The target is a bacterial ribosomal subunit interface protein. Its site is an exposed face of beta strands, together with neighboring loops and a lysine from a nearby helix.

Target sequence: MNIIVSTDHNIEGSAELNTYIESSLSENFERFKGALTRIEVHISDKNGKKAGGSDKHCLLEARVANHQPIVVSHDAETVYKAIDTASDKLLRALDNMAGKMTNHTSPKDLYVEEPSELDEDDI

Starting design, a 90-residue helical minibinder: SEEEREREKEIEYIRSALASEREELEEVLRLKREGSPEAEEAFRGLLEDMDFNRRLIDIPMRVASPEQRRRVRELREEADRLRRELLASQ

In silico complex, binder last:
Amino acid sequence: MNIIVSTDHNIEGSAELNTYIESSLSENFERFKGALTRIEVHISDKNGKKAGGSDKHCLLEARVANHQPIVVSHDAETVYKAIDTASDKLLRALDNMAGKMTNHTSPKDLYVEEPSELDEDDI
Amino acid sequence: SEEEREREKEIEYIRSALASEREELEEVLRLKREGSPEAEEAFRGLLEDMDFNRRLIDIPMRVASPEQRRRVRELREEADRLRRELLASQ
């Protein structure tokens, strides 16, 4: 499973942060490694330099074999909390996908066959 | 729906990020006029954030209404305009 981390200028990148993300996601999603090919992690600070509020935004894009990507996000007071909570959202989404395959629901209800051209009706 | 709320939340996050880019652009321009040694670092940091935020705008979301798609397009156009203004400041 490939893990790609992207941060904005307001997030202090570090080897410690990158190690945390890679270790945490590898452990949390180990049981899905047969289906997950890639997780992209996008971290930003929506308040930037403003005092009194430090809302870290974490967006995860998970690429699942033969399935549309799964996207979740979460805002938190710290980068670590934003990552952990977004990871929990992604785990729930993956469990729901797998659970529907075993609980009488067709996996196609979670699988979005993308004809992206159909989503251009506004143009 | 929960998916529609998640998309709305991301749209509002991006709108707030672009408002911050506008404020930072004004600061970069001020630093350049003052000849501050910090101007080059501020320029590079803002450009990096603009490129980061542009990527977030382009990430596909599972549900987007026609209205949400129009707002995303408007945000993309604004992001492009701000970036052009920054680059023109060189």

In the binder's first helix, Glu6 forms a salt bridge with target Lys89, while Glu10 and Tyr13 hydrogen-bond to target His57 and Ser44, respectively. In the second helix, Asp49 meets target His9, and Phe52, Leu56 and Ile59 line up around target His42. All structures and outcomes here are computed, with no affinity measurements behind them. Each mutant is built on the best design so far, the current lead, and compared with it.

The first mutant, I59Y, replaces a second-helix isoleucine that rests against target His42, Leu59 and Val71. It is a far poorer predicted binder and is dropped. No reliable placement on the target emerges, so its contacts cannot be read. A long aromatic ring may be too much for a spot that suits a compact aliphatic side chain.

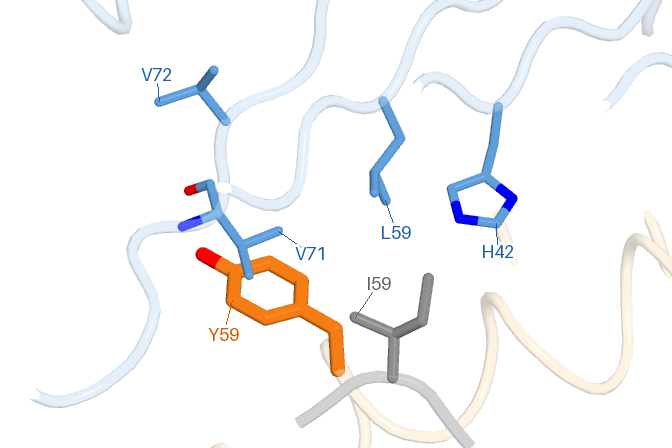
I59Y, laid onto the earlier design's pose near target His42, Leu59 and Val71, with the old side chain gray, the new one orange and target residues blue. In every panel, a dashed line is a polar contact in that particular model; the discussion ignores those that don't recur across predictions.

Y13Q removes the first-helix tyrosine that hydrogen-bonds to target Ser44 and lies against Lys46 and His57. The change is computed to be strongly unfavorable, and the starting design stays. The binding mode becomes uncertain. Glutamine can form hydrogen bonds, but it presumably lacks the reach and flat surface that let tyrosine do both jobs.

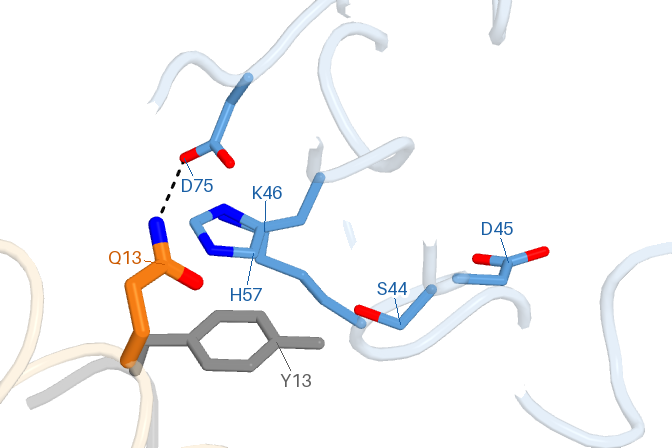
Y13Q beside target Ser44, Lys46 and His57.

E6K reverses the charge of the binder glutamate paired with target Lys89. This mutant is a poorer predicted binder and is set aside. The new lysine finds no lasting partner and the binder shifts position, probably because an attraction to Lys89 has become a repulsion.

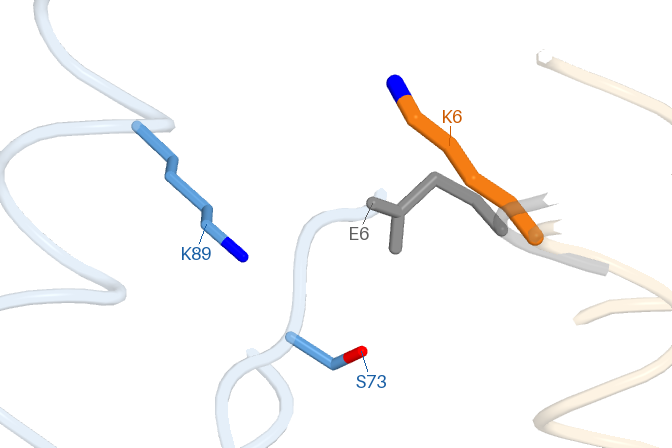
E6K with target Ser73 and Lys89.

E48H changes a second-helix glutamate that has no consistent contact with the target. The result is a better predicted binder, which becomes the current lead. His48 hydrogen-bonds to the backbone of target Thr7 and leans against Asp8 and His9. The likely gain is twofold: a ring that can donate a hydrogen bond engages this loop, and a negative charge disappears from the neighborhood of Asp8.

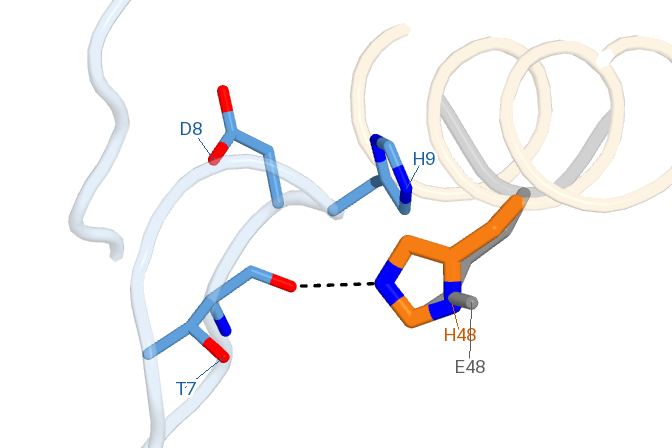
E48H next to target Thr7, Asp8 and His9.

A17L enlarges a first-helix alanine that makes no regular target contact. It is computed to be highly unfavorable and is not kept. Leucine makes no such contact either, so the contacts do not explain the loss. The extra bulk could disturb how the helix sits.

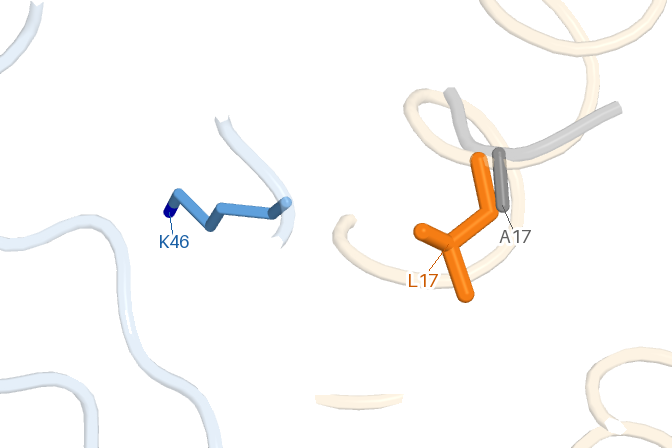
A17L in the vicinity of target Lys46.

I59V trims the binder isoleucine, which in the current lead touches target His42, Leu59, Glu61 and Val71. Predicted binding is essentially unchanged, and Ile59 stays. Valine gives up His42 but retains the rest. Set beside the tyrosine mutant, this suggests that the position tolerates a small reduction in size better than a large increase.

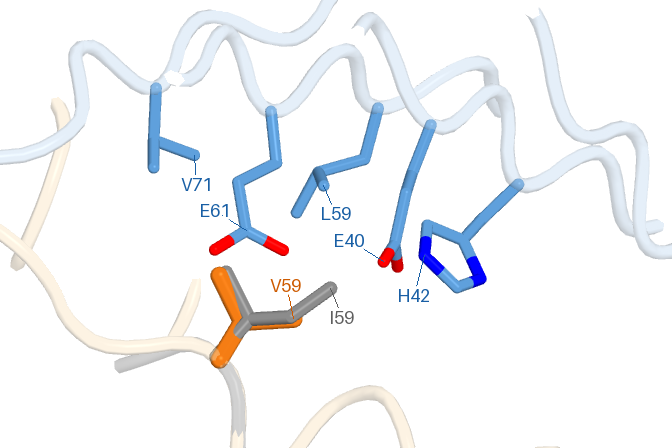
I59V among target His42, Leu59, Glu61 and Val71.

The next mutant combines L56W, I59W and R62N along the second helix. Binder Leu56 touches target His42, Ile59 covers the patch just described, and Arg62 forms a salt bridge with target Glu61, though it also lies near target Arg63. The combination is a much poorer predicted binder and is discarded.

Trp56 still meets His42, Trp59 keeps only Leu59 and Val71, and Asn62 touches Gln68 instead of Glu61. Binder Glu10 also loses target Leu59, and binder Val63 loses target Pro69. The tryptophans may prop the surfaces apart, but no single mutation can be blamed.

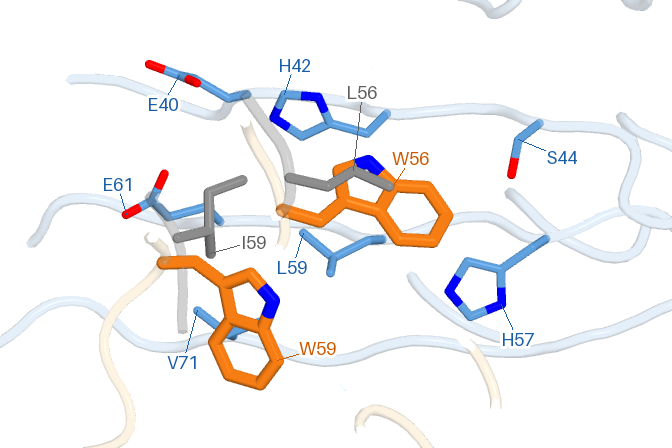
L56W and I59W over target His42, Leu59, Glu61 and Val71.

R62K alters only the binder arginine that pairs with target Glu61, preserving its charge. The mutation is computed to be about neutral, so Arg62 is retained. Lysine merely grazes target Gln68, and binder Val63 loses touch with target Val71. Since the salt bridge vanishes at no evident cost, it probably contributes little, perhaps because nearby target Arg63 offsets it.

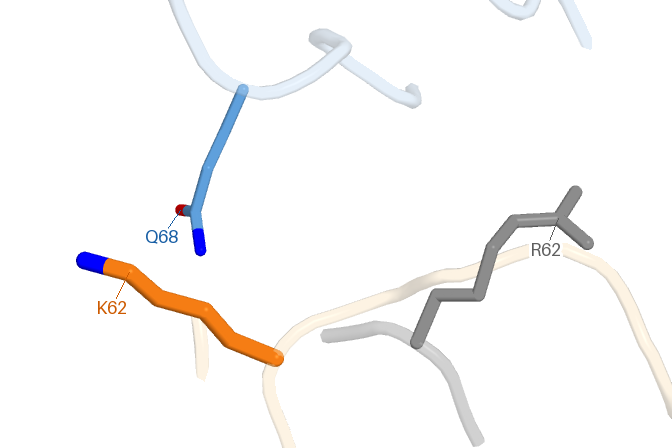
R62K near target Gln68, with the old binder laid onto the new pose.

E3R, E6Y and I59Q arrive together. Binder Glu3 has no persistent partner, Glu6 pairs with target Lys89, and Ile59 sits on the patch around target Leu59 and Val71. This mutant is a far poorer predicted binder and goes no further. Its position on the target cannot be modelled with confidence. Removing the salt bridge and putting a polar amide on a hydrophobic patch are both plausible causes, but their effects cannot be separated from each other or from E3R.

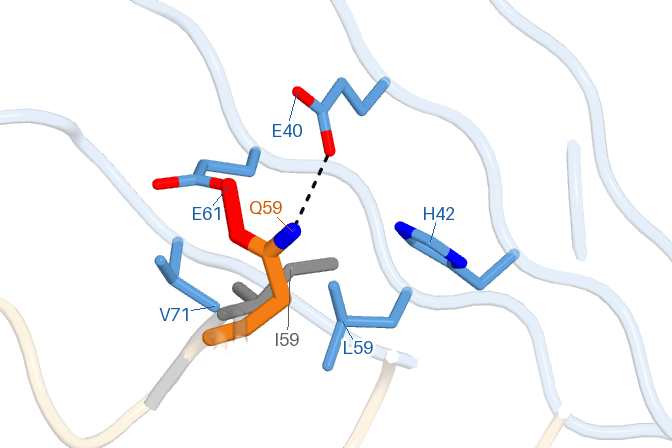
I59Q facing target His42, Leu59, Glu61 and Val71.

Another mutant carries E2M, E24A and R55M. Binder Glu2 is free of regular target contacts, Glu24 forms a salt bridge with target Lys49, and Arg55 hydrogen-bonds to target Ser6. The set is computed to be strongly unfavorable, leaving the current lead in place. Met2 and Ala24 do not engage the target, Met55 only brushes Ser6, and binder Val63 loses target Val71. The lost polar interactions may account for this, though neither is tested alone.

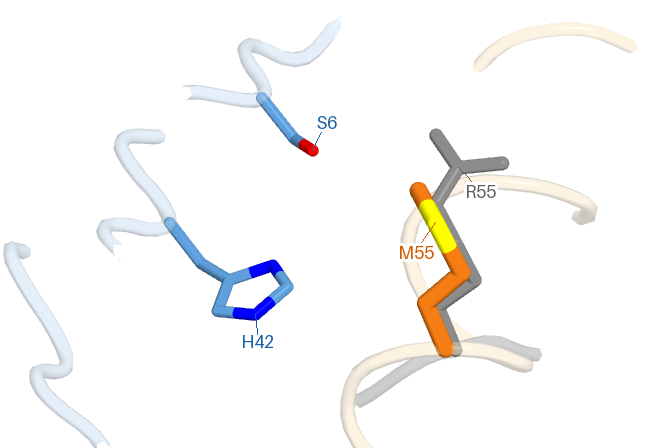
R55M alongside target Ser6 and His42.

E10Q, S20R and L56I span the first and second helices. Binder Glu10 hydrogen-bonds to target His57 and touches Leu59, Ser20 has no stable contact, and Leu56 rests on target His42. This mutant is a better predicted binder, and all three mutations enter the current lead.

Gln10 stays against target Leu59 without the His57 bond. Arg20 reaches target Lys46, lying along it and hydrogen-bonding to its backbone, while Ile56 touches Leu59 as well as His42. Longer reach and fuller hydrophobic coverage could both help, but this comparison cannot divide the credit.

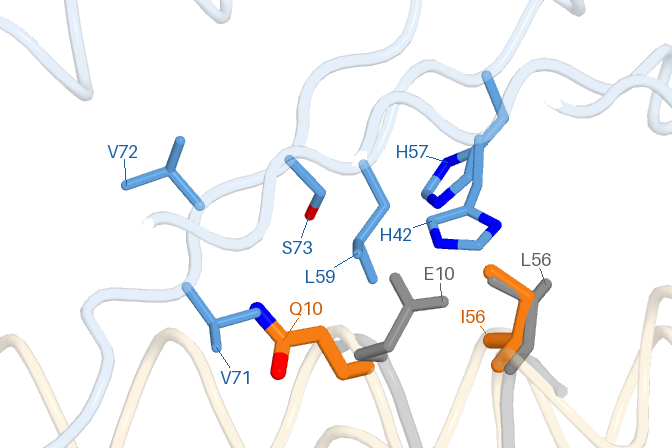
E10Q and L56I around target His42, His57 and Leu59.

Q10E restores the original glutamate in place of the binder glutamine lying on target Leu59. The reversion is computed to be unfavorable, so Gln10 remains. Glutamate makes only glancing contact with target Val71, and binder Asp49 loses a hydrogen bond to target His9. This isolates a benefit of Gln10 in the current lead, probably because a neutral amide is easier than a carboxylate to shield from water beside hydrophobic residues.

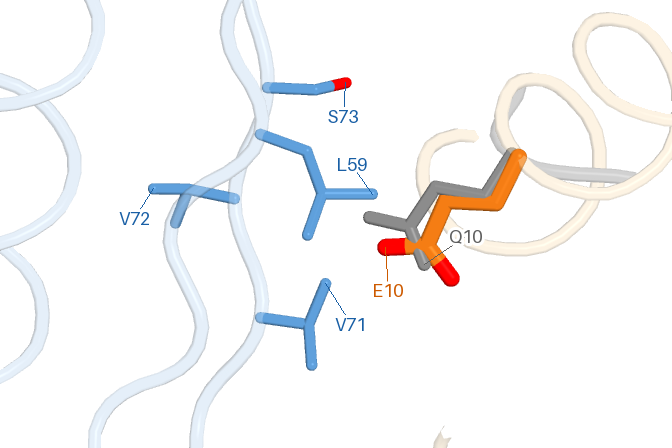
Q10E near target Leu59, Val71 and Ser73.

R7L replaces a first-helix arginine that hydrogen-bonds to the backbone of target Val71. It yields a poorer predicted binder and is not adopted. Leucine has no side-chain donor and makes no sustained contact. Binder Glu6 gains hydrogen bonds to target Ser73, but these apparently do not make up for the lost link to the strand backbone.

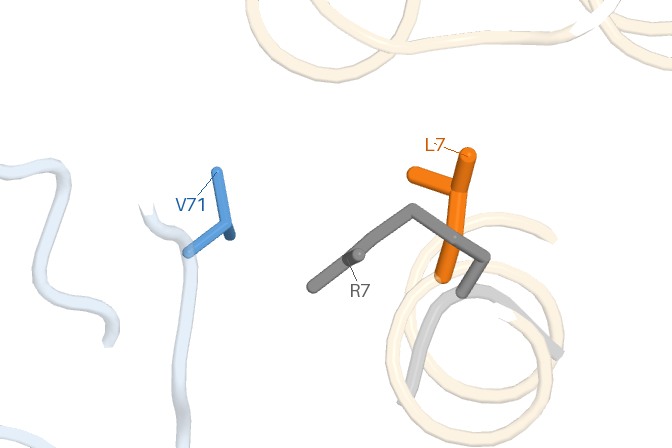
R7L opposite target Val71.

V63L lengthens a second-helix valine that nestles against target Pro69 and Val71. The mutation is computed to be unfavorable, and valine is kept. Leucine holds on to Val71 but not Pro69, and farther away binder Arg20 stops lying against target Lys46. The shorter, beta-branched side chain seems to fit this spot more closely.

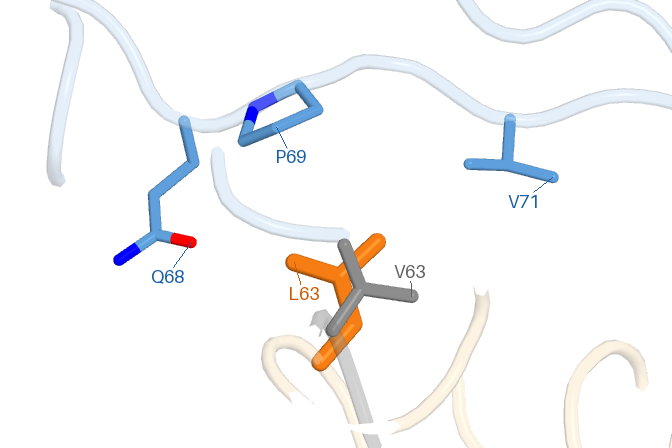
V63L by target Gln68, Pro69 and Val71.

H48E returns glutamate to the position where the binder histidine bonds to the backbone of target Thr7 and touches Asp8 and His9. This mutant is a much poorer predicted binder, so His48 stays. Glutamate keeps only His9, and the binder moves. Its Arg20 leaves target Lys46 and its Arg55 leaves target His42, while new contacts form around target Leu59, Val71 and Ser73. Together with the earlier gain from E48H, this suggests that the histidine helps fix the whole pose.

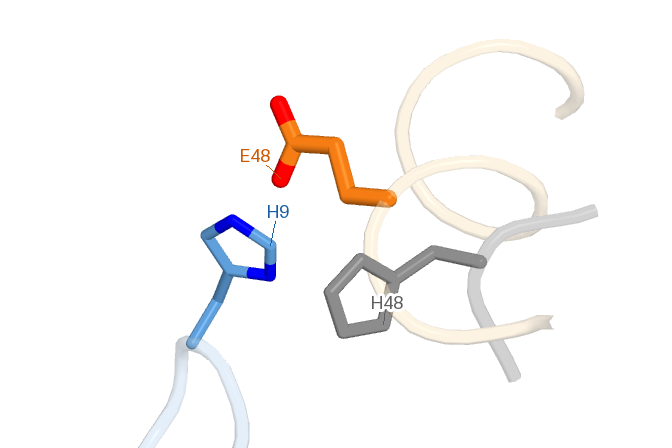
H48E at target His9, with the old binder laid onto the new pose.

V72L changes a valine in the binder's third helix that does not engage the target. It gives a better predicted binder and takes over as the current lead. Leu72 is also away from the interface, yet hydrogen bonds appear from binder Glu6 to the backbone of target Ser73, from Gln10 to Ser73, and from Arg55 to target Ser6. Arg55 gives up its contact with target His42. The effect looks indirect, perhaps through the way the binder's helices fit together.

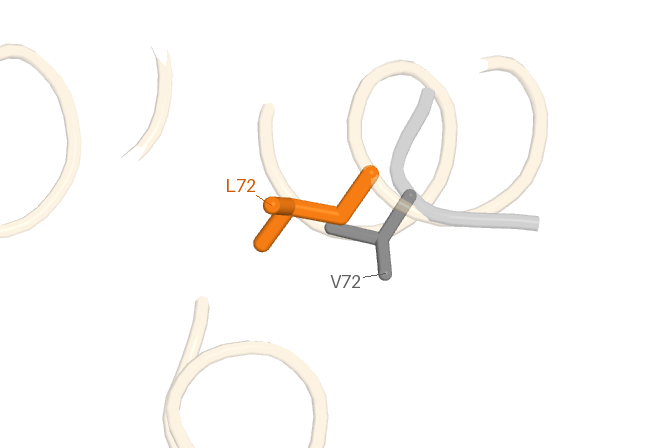
V72L, with no target residue close enough to be drawn.

Q10K puts a positive charge in place of the binder glutamine that touches target Leu59 and now hydrogen-bonds to Ser73. It is computed to be highly unfavorable and is left behind. Lysine still touches Leu59, but the Ser73 bond is gone, as are the bonds from binder Glu6 and Arg7 to the target backbone. With glutamate also trailing glutamine, the position appears to prefer a neutral amide to either charge.

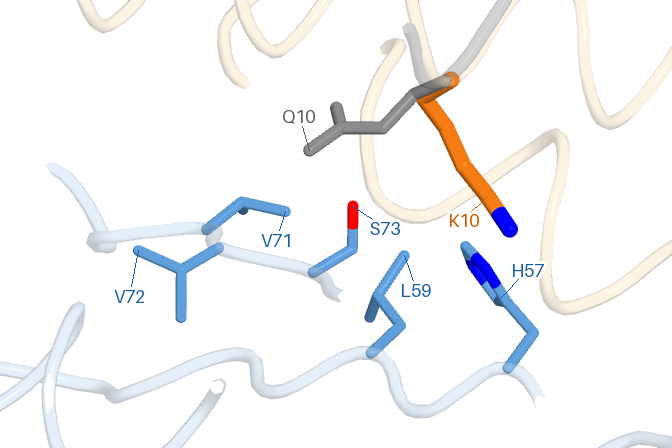
Q10K amid target His57, Leu59, Val71 and Ser73.

E6F replaces the binder glutamate that now both pairs with target Lys89 and hydrogen-bonds to the backbone of Ser73. The mutant is a far poorer predicted binder and is not carried forward. Phenylalanine makes no dependable contact. As with lysine here, the likely problem is the loss of a carboxylate that complements Lys89.

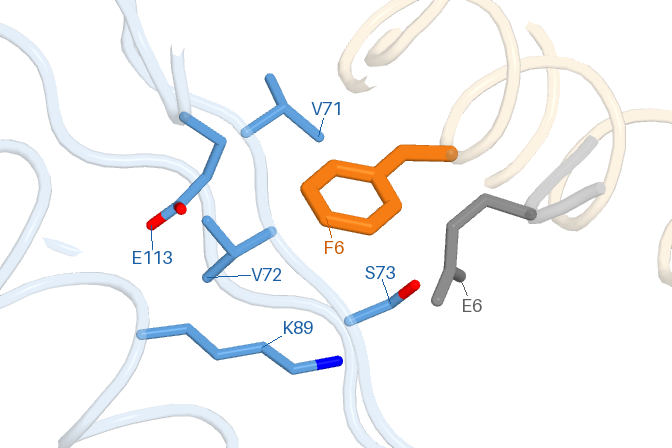
E6F near target Ser73 and Lys89.

The best design overall is the V72L mutant, which also carries E10Q, S20R, E48H and L56I. It is a far better predicted binder than the starting design, and its interface is modelled with confidence.

Final sequence: SEEEREREKQIEYIRSALAREREELEEVLRLKREGSPEAEEAFRGLLHDMDFNRRIIDIPMRVASPEQRRRLRELREEADRLRRELLASQ

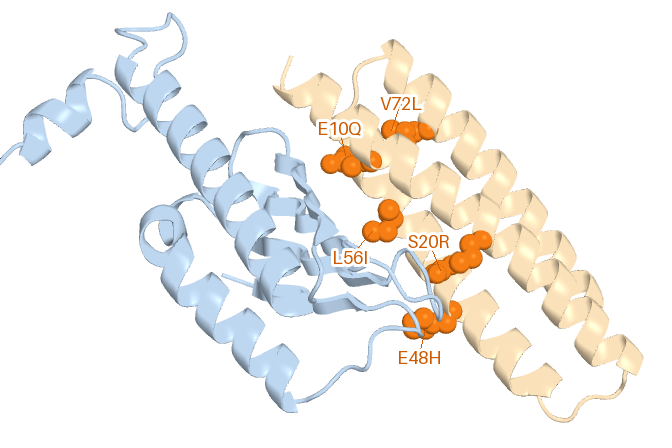
The final complex, with the target pale blue, the binder pale orange and the side chains that differ from the start shown as orange spheres.

On the binder's first helix, the predictions favor well-matched polar groups: a carboxylate at position 6 for target Lys89, a long donor at 7 for the backbone of target Val71, a neutral amide at 10 for target Leu59 and Ser73, and tyrosine at 13 for target Ser44, Lys46 and His57. Arg20 adds a contact with target Lys46, although its own contribution is not isolated.

On the second helix, they favor histidine at 48 for target Thr7 to His9, and compact aliphatic side chains at 59 and 63 over target Leu59, Val71 and Pro69. Binder Phe52 spans the strands around target Ser6 and His42 but is never mutated, and the support for Arg55 and Ile56 comes only from combined mutants. Position 62 accepts arginine or lysine, and leucine is preferred to valine at 72, away from the interface.

The predictions argue against large aromatics at 59, leucine at 17 or 63, either charge at 10, glutamate at 48, and giving up Glu6, Arg7 or Tyr13. Overall, they favor a close-fitting hydrophobic center on the target's strands, held in place by hydrogen bonds and the salt bridge to Lys89.